# A nanobody against a PTS EIIA type-4 domain-containing protein

Our target was a PTS EIIA type-4 domain-containing protein from unclassified candidate division KSB1.

Target sequence: MIGGIVVTHGPIASAAIEAAETILGETKNIHPVTTTNSSLKSVIQELEDIISRNNRDQGLIIMVSLKGGTCWNSAVSVARQHKNVEVVSGVNLPMIISFLTKRDVLPLGELAETIRNNGIRGIDRA

Starting nanobody, numbered sequentially rather than by an antibody scheme: QVQLVESGGSLVQPGGSLRLSCAASGRTSNLYAVGWFRQAPGKEREFVAAIRWFSGRTNYADSAKGRFTLSRDNTKNTVYLQMNSLKPDDTAVYYCAASFSSGKVSSEDYYDYWGQGTQVTVSS

Structure prediction before any mutation:
Amino acid sequence: MIGGIVVTHGPIASAAIEAAETILGETKNIHPVTTTNSSLKSVIQELEDIISRNNRDQGLIIMVSLKGGTCWNSAVSVARQHKNVEVVSGVNLPMIISFLTKRDVLPLGELAETIRNNGIRGIDRA
Amino acid sequence: QVQLVESGGSLVQPGGSLRLSCAASGRTSNLYAVGWFRQAPGKEREFVAAIRWFSGRTNYADSAKGRFTLSRDNTKNTVYLQMNSLKPDDTAVYYCAASFSSGKVSSEDYYDYWGQGTQVTVSS
Repeated sequence: MIGGIVVTHGPIASAAIEAAETILGETKNIHPVTTTNSSLKSVIQELEDIISRNNRDQGLIIMVSLKGGTCWNSAVSVARQHKNVEVVSGVNLPMIISFLTKRDVLPLGELAETIRNNGIRGIDRA
Repeated sequence: QVQLVESGGSLVQPGGSLRLSCAASGRTSNLYAVGWFRQAPGKEREFVAAIRWFSGRTNYADSAKGRFTLSRDNTKNTVYLQMNSLKPDDTAVYYCAASFSSGKVSSEDYYDYWGQGTQVTVSS
């Protein structure tokens, strides 16, 4: 099972994962990480701990709130040190739902591109 | 990298009340869920209740519904299990458990971190 990490400022990661759980029912192996009151070093250590437990054969996607800044820089720094880790920015609820529904039927690289595209498609104007 | 310490277990009479505490220390900022389990002598450990760390949303085993209330102190890393209308069948060691990921909150395999337990005895 491909693992997921959502990295945001404040409570957005936890709130978004719980929202996805409300929509889809029970979810598994997706981790919230907040950068609030955390140093870059502390965030990197948290990501390393999650990766060491979870990415052995299937891989892991780190979904961050903003490109640039602590969320992005910590995720990219960590992903360079490990194989089978992808990073996607601009996380939103459509991206998380796409991840949770397609993680078991797509390989890691294709999953990362698919959730990026579905996150974009989930944004529109009436 | 989280430690859990249960407290509040004691001897109470049937019909009595007891409040258990689970104090979390260490890296608590990214906790997802905290659960309570219990194990009576000679039985397998069973789910009692769980709470989502961010929202405070709760789940209860059927044996706990209406009698037990799980809550979190918003200013502390502590979860409380208020147990009312206690029965002899509630006699067990009560364990607090925690997870940093989403999963099935009623499954003991979902939880990575466990306390050492606190004994609750309901006896006349």

All structures and binding outcomes here were computed, not measured.

## The CDR1 and CDR3 contacts

The first step paired Y32L in CDR1 with S102T in CDR3. The binder's Tyr32 lay against target Ile17, Glu18 and Pro32 and hydrogen-bonded to Glu21, while its Ser102 hydrogen-bonded along the target backbone from Thr27 to Ile30.

Compared with the parent sequence, meaning the best design so far, the variant was predicted to bind far worse. It had no reliable placement on the target, so I could not say which substitution was responsible. The parent sequence stayed.

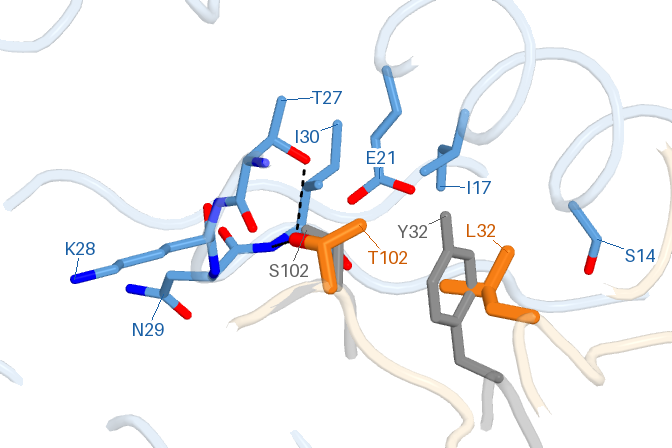
Y32L and S102T near target Ile17, Glu21 and Thr27 to Ile30, with old side chains gray, new ones orange and target residues blue. The close-ups each come from a single predicted structure, whose polar contacts are dashed; some don't hold up in repeat predictions, and the text doesn't count them.

Next came N30T and Y32S, both in CDR1. The binder's Asn30 rested on target Pro32 and Val33 and hydrogen-bonded to the backbone of Thr34, next to the patch covered by its Tyr32.

The takeaway for this pair: predicted binding deteriorated sharply, and neither was kept. No dependable complex emerged. Serine, like leucine, may have been a poor stand-in for a ring that both packs and hydrogen-bonds, although Tyr32 was never changed alone.

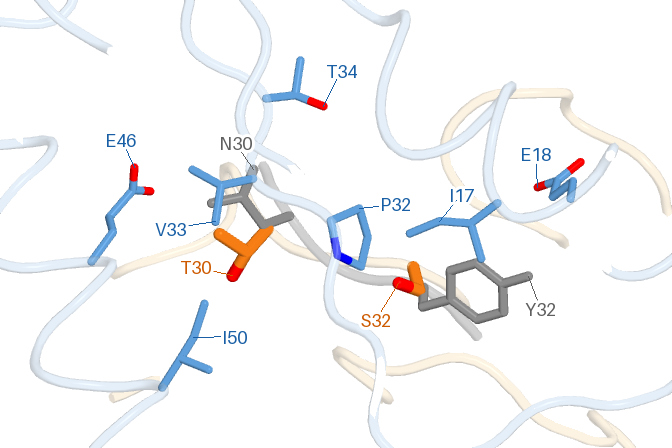
N30T and Y32S beside target Ile17, Glu18, Pro32, Val33 and Thr34.

The following step combined S102Y and K104T in CDR3. The binder's Ser102 sat against target Thr27 amid its hydrogen bonds, and its Lys104 leaned on target Glu26.

With these introduced, the computed affinity fell steeply, and both were dropped. The binding geometry became uncertain. My suspicion was that tyrosine was too bulky for a position so close to the target's main chain.

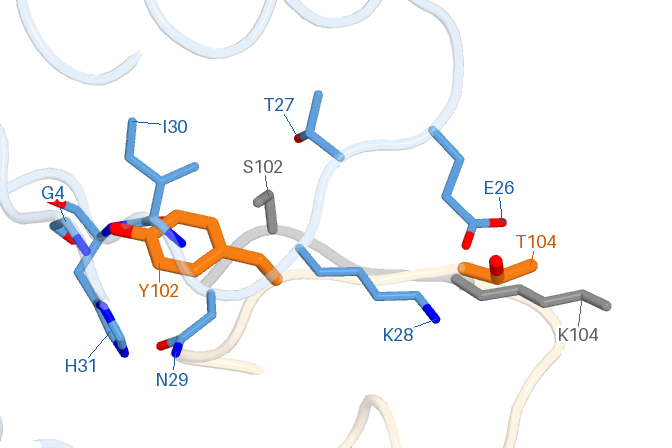
S102Y and K104T, laid onto the earlier design's pose, near target Glu26 to His31.

## Around the hydrogen-bonded core

Over in CDR2, F54Y added a hydroxyl to the binder's Phe54, whose ring covered target Pro11, Ser14 and Ala15.

The short version for F54Y: likely no change in binding. Tyrosine touched the same residues, which suggested that the hydroxyl was tolerated but had little to do. The parent sequence kept phenylalanine.

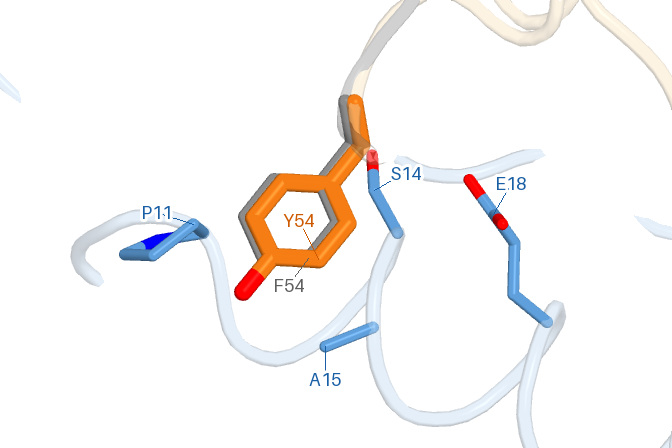
F54Y with target Pro11, Ser14, Ala15 and Glu18.

Then G103S gave a side chain to the binder's Gly103, a CDR3 residue whose backbone hydrogen-bonded to that of target Thr27.

The G103S variant lost a great deal of predicted affinity and was discarded. It could not be placed with confidence. Glycine fits tight spaces and adopts backbone angles that other residues resist, and this loop may have needed either property.

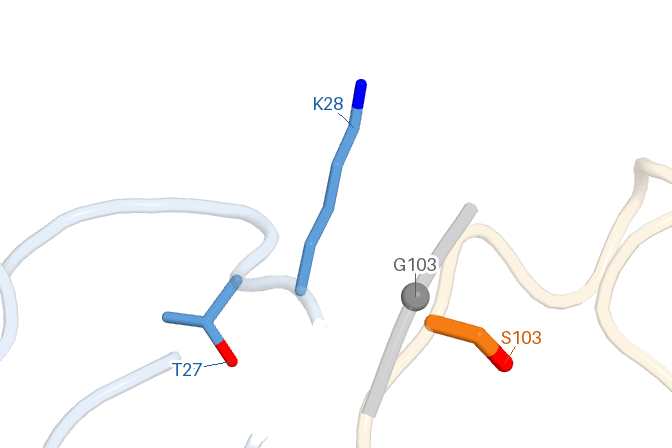
G103S next to target Thr27 and Lys28.

Back in CDR1, S29F put an aromatic ring in place of the binder's Ser29, which only grazed target Thr34.

For binding to the target, S29F was predicted to be detrimental, so serine stayed. The new ring did settle against Thr34, and the contacts therefore did not explain the loss. More contact was no guarantee of a better design.

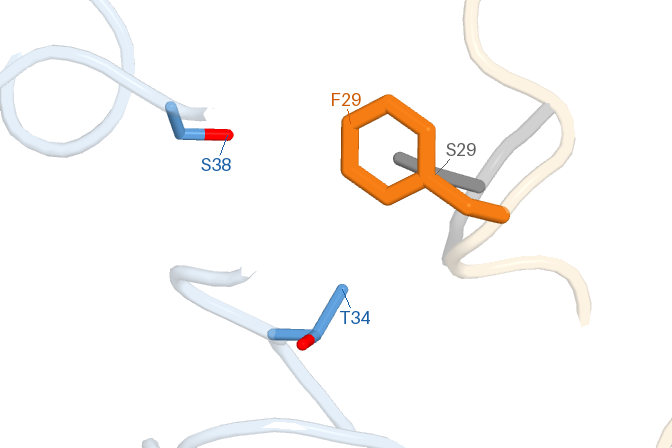
S29F near target Thr34 and Ser38.

Another step joined N30Q with S102T. Each added a carbon while keeping the polar group, the first where the binder met target Pro32 to Thr34, the second where it met Thr27 to Ile30.

Set against the parent sequence, the variant's modelled binding was judged far worse, and it was not retained. There was no trustworthy structure to inspect. Hydrogen bonds depend on distance and angle, so even conservative substitutions could have upset either site.

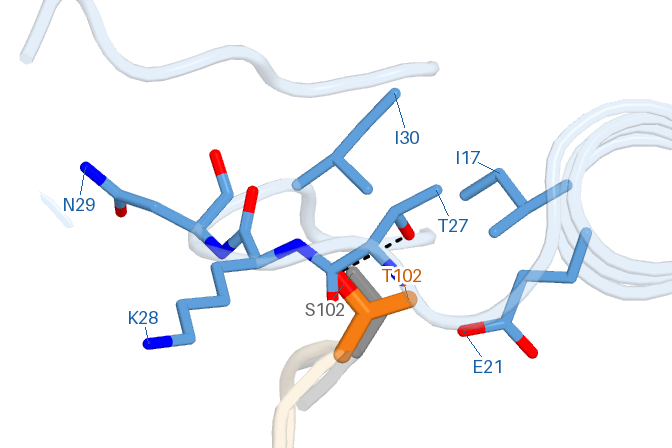
S102T among target Ile17, Glu21 and Thr27 to Ile30.

S102Y then appeared alone, replacing the binder serine that bonded to both the side chain of target Thr27 and the nearby backbone.

The takeaway for S102Y: computed binding deteriorated badly, and serine remained. Again no convincing complex formed. This time the substitution was isolated, and together with the threonine variants it suggested a snug site with little room beyond serine.

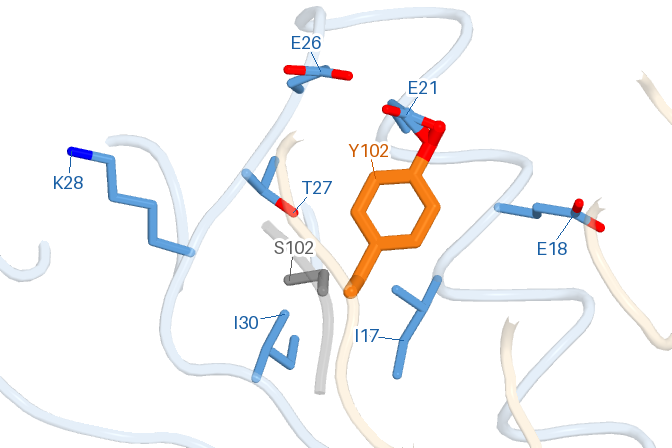
S102Y with target Ile17, Glu18, Glu21, Glu26, Thr27, Lys28 and Ile30.

Next were G103P and Y113F in CDR3. The binder's Gly103 paired with the backbone of target Thr27, and its Tyr113 lay against target Arg53 and hydrogen-bonded to it.

With both introduced, predicted affinity fell a long way, so the starting design remained the parent sequence. The bound arrangement was unresolved. Proline restricts the backbone and lacks an amide hydrogen, while phenylalanine lacks the hydroxyl. After G103S I suspected the loss of glycine, but either could have contributed.

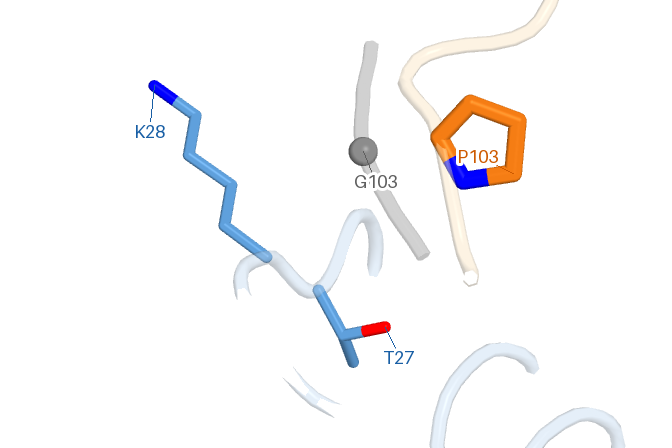
G103P beside target Thr27 and Lys28.

## The acidic residues Glu46 and Glu26 of the target

Now to F100K in CDR3. The binder's Phe100 made only glancing contact with target His31, Pro32 and Glu46.

The short version for F100K: likely better binding. The lysine formed a salt bridge with target Glu46, and a flexible, positive side chain plausibly suited that acidic neighbour better than a loosely placed ring. F100K entered the parent sequence.

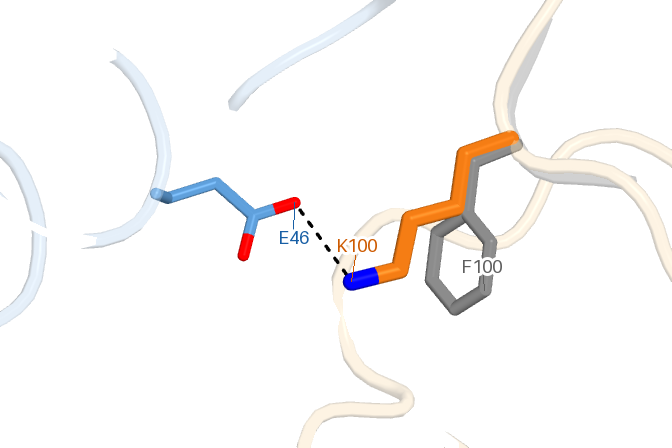
F100K with target Glu46.

On that background, N30S shortened the binder's Asn30, the CDR1 residue that contacted target Pro32 and Val33 and bonded to the backbone of Thr34.

The N30S variant lost affinity in the prediction and was set aside. Serine merely brushed those residues and target Glu46, and the hydrogen bond was gone. Asparagine seemed to have the reach and shape for this site, consistent with the earlier pairs containing threonine and glutamine.

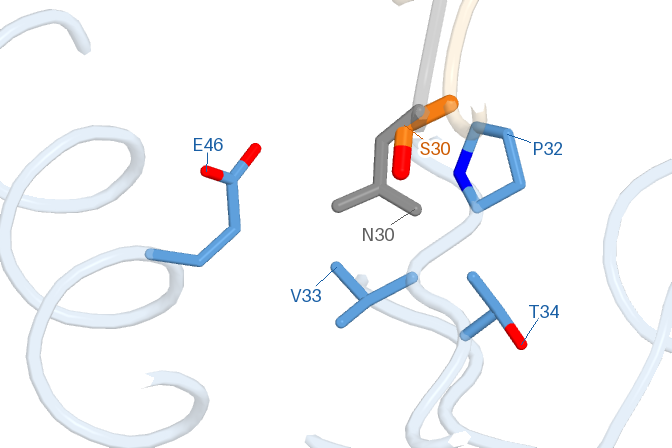
N30S near target Pro32, Val33, Thr34 and Glu46.

K104Y followed, exchanging the binder's Lys104, which rested on target Glu26, for an uncharged aromatic residue.

For predicted binding, K104Y was about neutral, and lysine stayed. Tyrosine lay against target Glu26 and Lys28. The binder's Arg52 gained a salt bridge and its Val105 a backbone hydrogen bond, both to Glu26, while its Ser102 gained a bond to the target's Ile30 backbone but stopped packing against Thr27. These rearrangements apparently brought no net benefit.

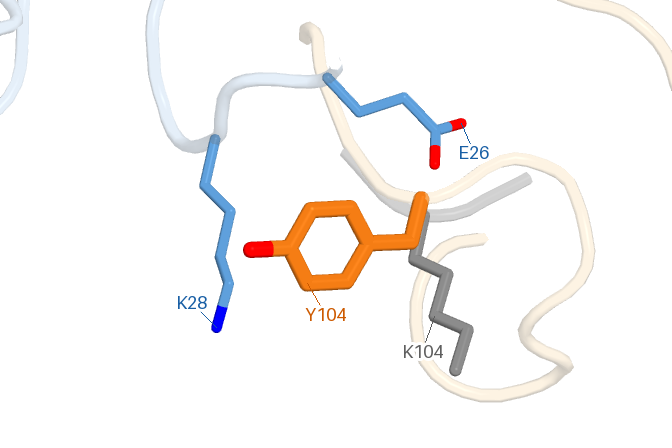
K104Y beside target Glu26 and Lys28.

Then K100S and K104Q removed two positive charges from CDR3: the lysine bridging to target Glu46 and the one touching target Glu26.

Weighed against the parent sequence, this variant was expected to bind far worse, and both lysines were retained. Glutamine still contacted Glu26, but serine lost the salt bridge and only skimmed target His31 and Pro32. The binder's Ser55 also lost its backbone hydrogen bond to target Glu18. The missing bridge looked the likeliest cause, though this step did not isolate it.

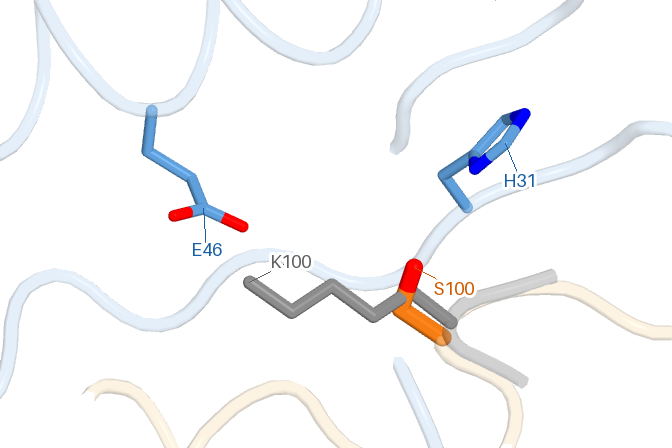
K100S near target His31 and Glu46.

## The target's helices and the strand beside them

In CDR2, F54V came with R57H. The binder's Phe54 covered target Pro11, Ser14 and Ala15, and its Arg57 formed a salt bridge with target Glu21.

The takeaway for these two: predicted binding improved, and both joined the parent sequence. Yet valine touched only target Ser14, histidine hardly reached Glu18, and the binder's Ser55 lost its backbone hydrogen bond to that glutamate. The contacts did not account for the gain, and I could credit neither substitution alone.

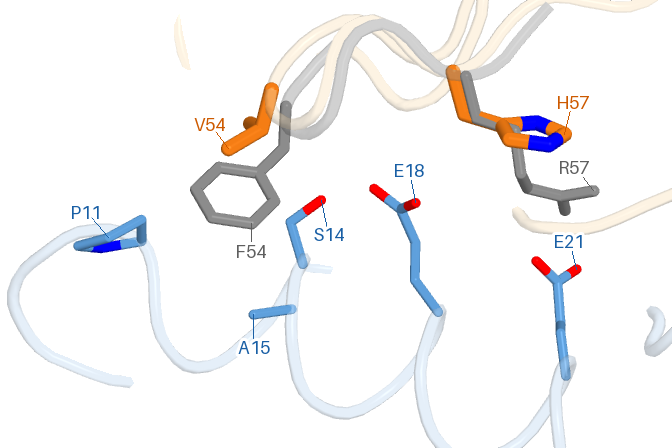
F54V and R57H with target Pro11, Ser14, Ala15, Glu18 and Glu21.

K100L then placed a hydrophobic side chain where the binder's Lys100 paired with target Glu46.

With K100L introduced, modelled affinity fell, and lysine was kept. Leucine made only faint contact with target His31, Pro32 and Glu46, much as phenylalanine had. Across all the residues tried here, the simplest reading was that a positive charge reaching Glu46 mattered more than bulk.

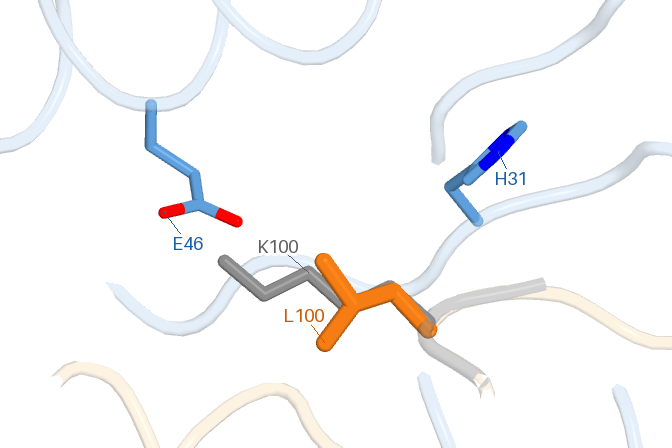
K100L beside target His31 and Glu46.

The next step combined R52I and S55G in CDR2. The binder's Arg52 lay along target Glu18 and formed a salt bridge with Glu21, while its Ser55 hydrogen-bonded to Glu18.

The short version for this pair: likely much worse binding, so neither was adopted. The nanobody's position became unreliable. Neither replacement offered a polar side chain, which probably deprived the two glutamates of partners, particularly with the binder's Arg57 already gone.

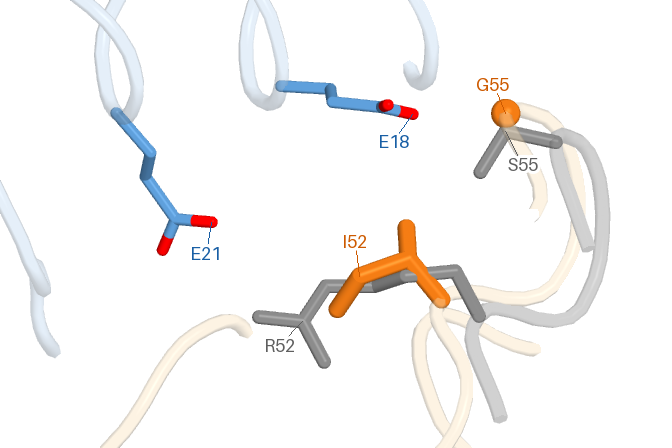
R52I and S55G near target Glu18 and Glu21.

In CDR3, D112W replaced the binder's Asp112, which held a salt bridge with target Arg53.

The D112W variant gained predicted affinity and became the parent sequence. Tryptophan packed against target His31 and Arg53, and the binder's Ser101 acquired a hydrogen bond to the backbone of target Asn29. A broad aromatic ring can sit favorably against histidine and arginine, and here that may have outweighed the lost charge pair.

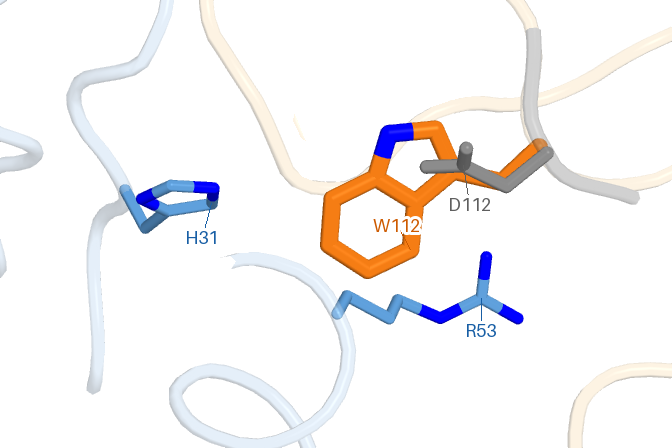
D112W with target His31 and Arg53.

S101T added a methyl group to that same Ser101, which touched target His31 as well as bonding to the Asn29 backbone.

For binding to the target, S101T was computed to be roughly neutral, so serine stayed. Threonine kept the packing and hydrogen-bonded instead to target His31 and the Ile30 backbone, while the binder's Lys100 added packing against target Glu46. It looked like an exchange of similarly useful contacts.

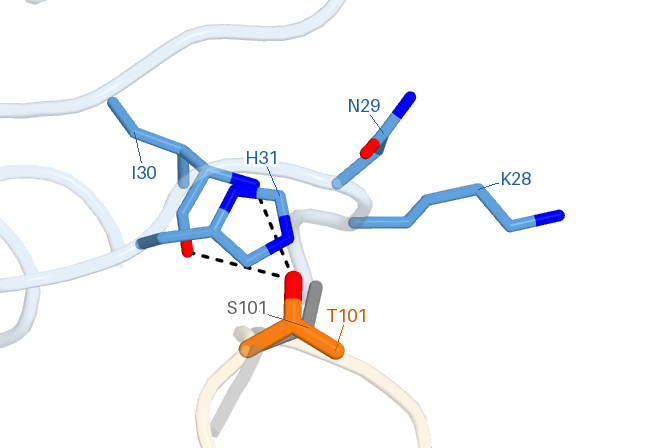
S101T alongside target Lys28, Asn29, Ile30 and His31.

## The interface as a whole

The best design carried F54V, R57H, F100K and D112W. It was predicted to bind far better than the starting nanobody, with a confidently modelled interface.

Final sequence: QVQLVESGGSLVQPGGSLRLSCAASGRTSNLYAVGWFRQAPGKEREFVAAIRWVSGHTNYADSAKGRFTLSRDNTKNTVYLQMNSLKPDDTAVYYCAASKSSGKVSSEDYYWYWGQGTQVTVSS

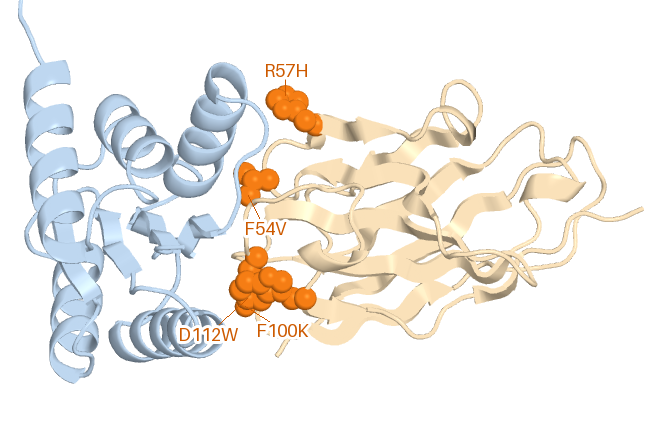
The final complex, with the target pale blue, the binder pale orange and side chains that differ from the start as orange spheres.

So what did this target want? The predictions favored small residues at binder positions 102 and 103, serine and glycine, running along the target backbone from Thr27 to Ile30. In CDR1 they favored Asn30, reaching the backbone of target Thr34, and probably Tyr32, combining packing with a hydrogen bond to target Glu21.

Around that core, they favored positive or polar partners for the target's acids. The clearest case was binder Lys100 opposite target Glu46. The binder's Arg52 and Ser55, facing target Glu21 and Glu18, were tested only together, and its Arg27, bridging to target Glu46 and Asp49, was never varied. Not every salt bridge needed keeping: tryptophan was preferred at binder position 112, against target His31 and Arg53, and the binder's Val54 and His57 were preferred as a pair. Binder positions 101 and 104 tolerated some change.

What the predictions argued against was enlarging the binder's Ser102 or Gly103, shortening its Asn30, putting phenylalanine at position 29, stripping the polar side chains from positions 52 and 55 together, or giving up the positive charge at position 100.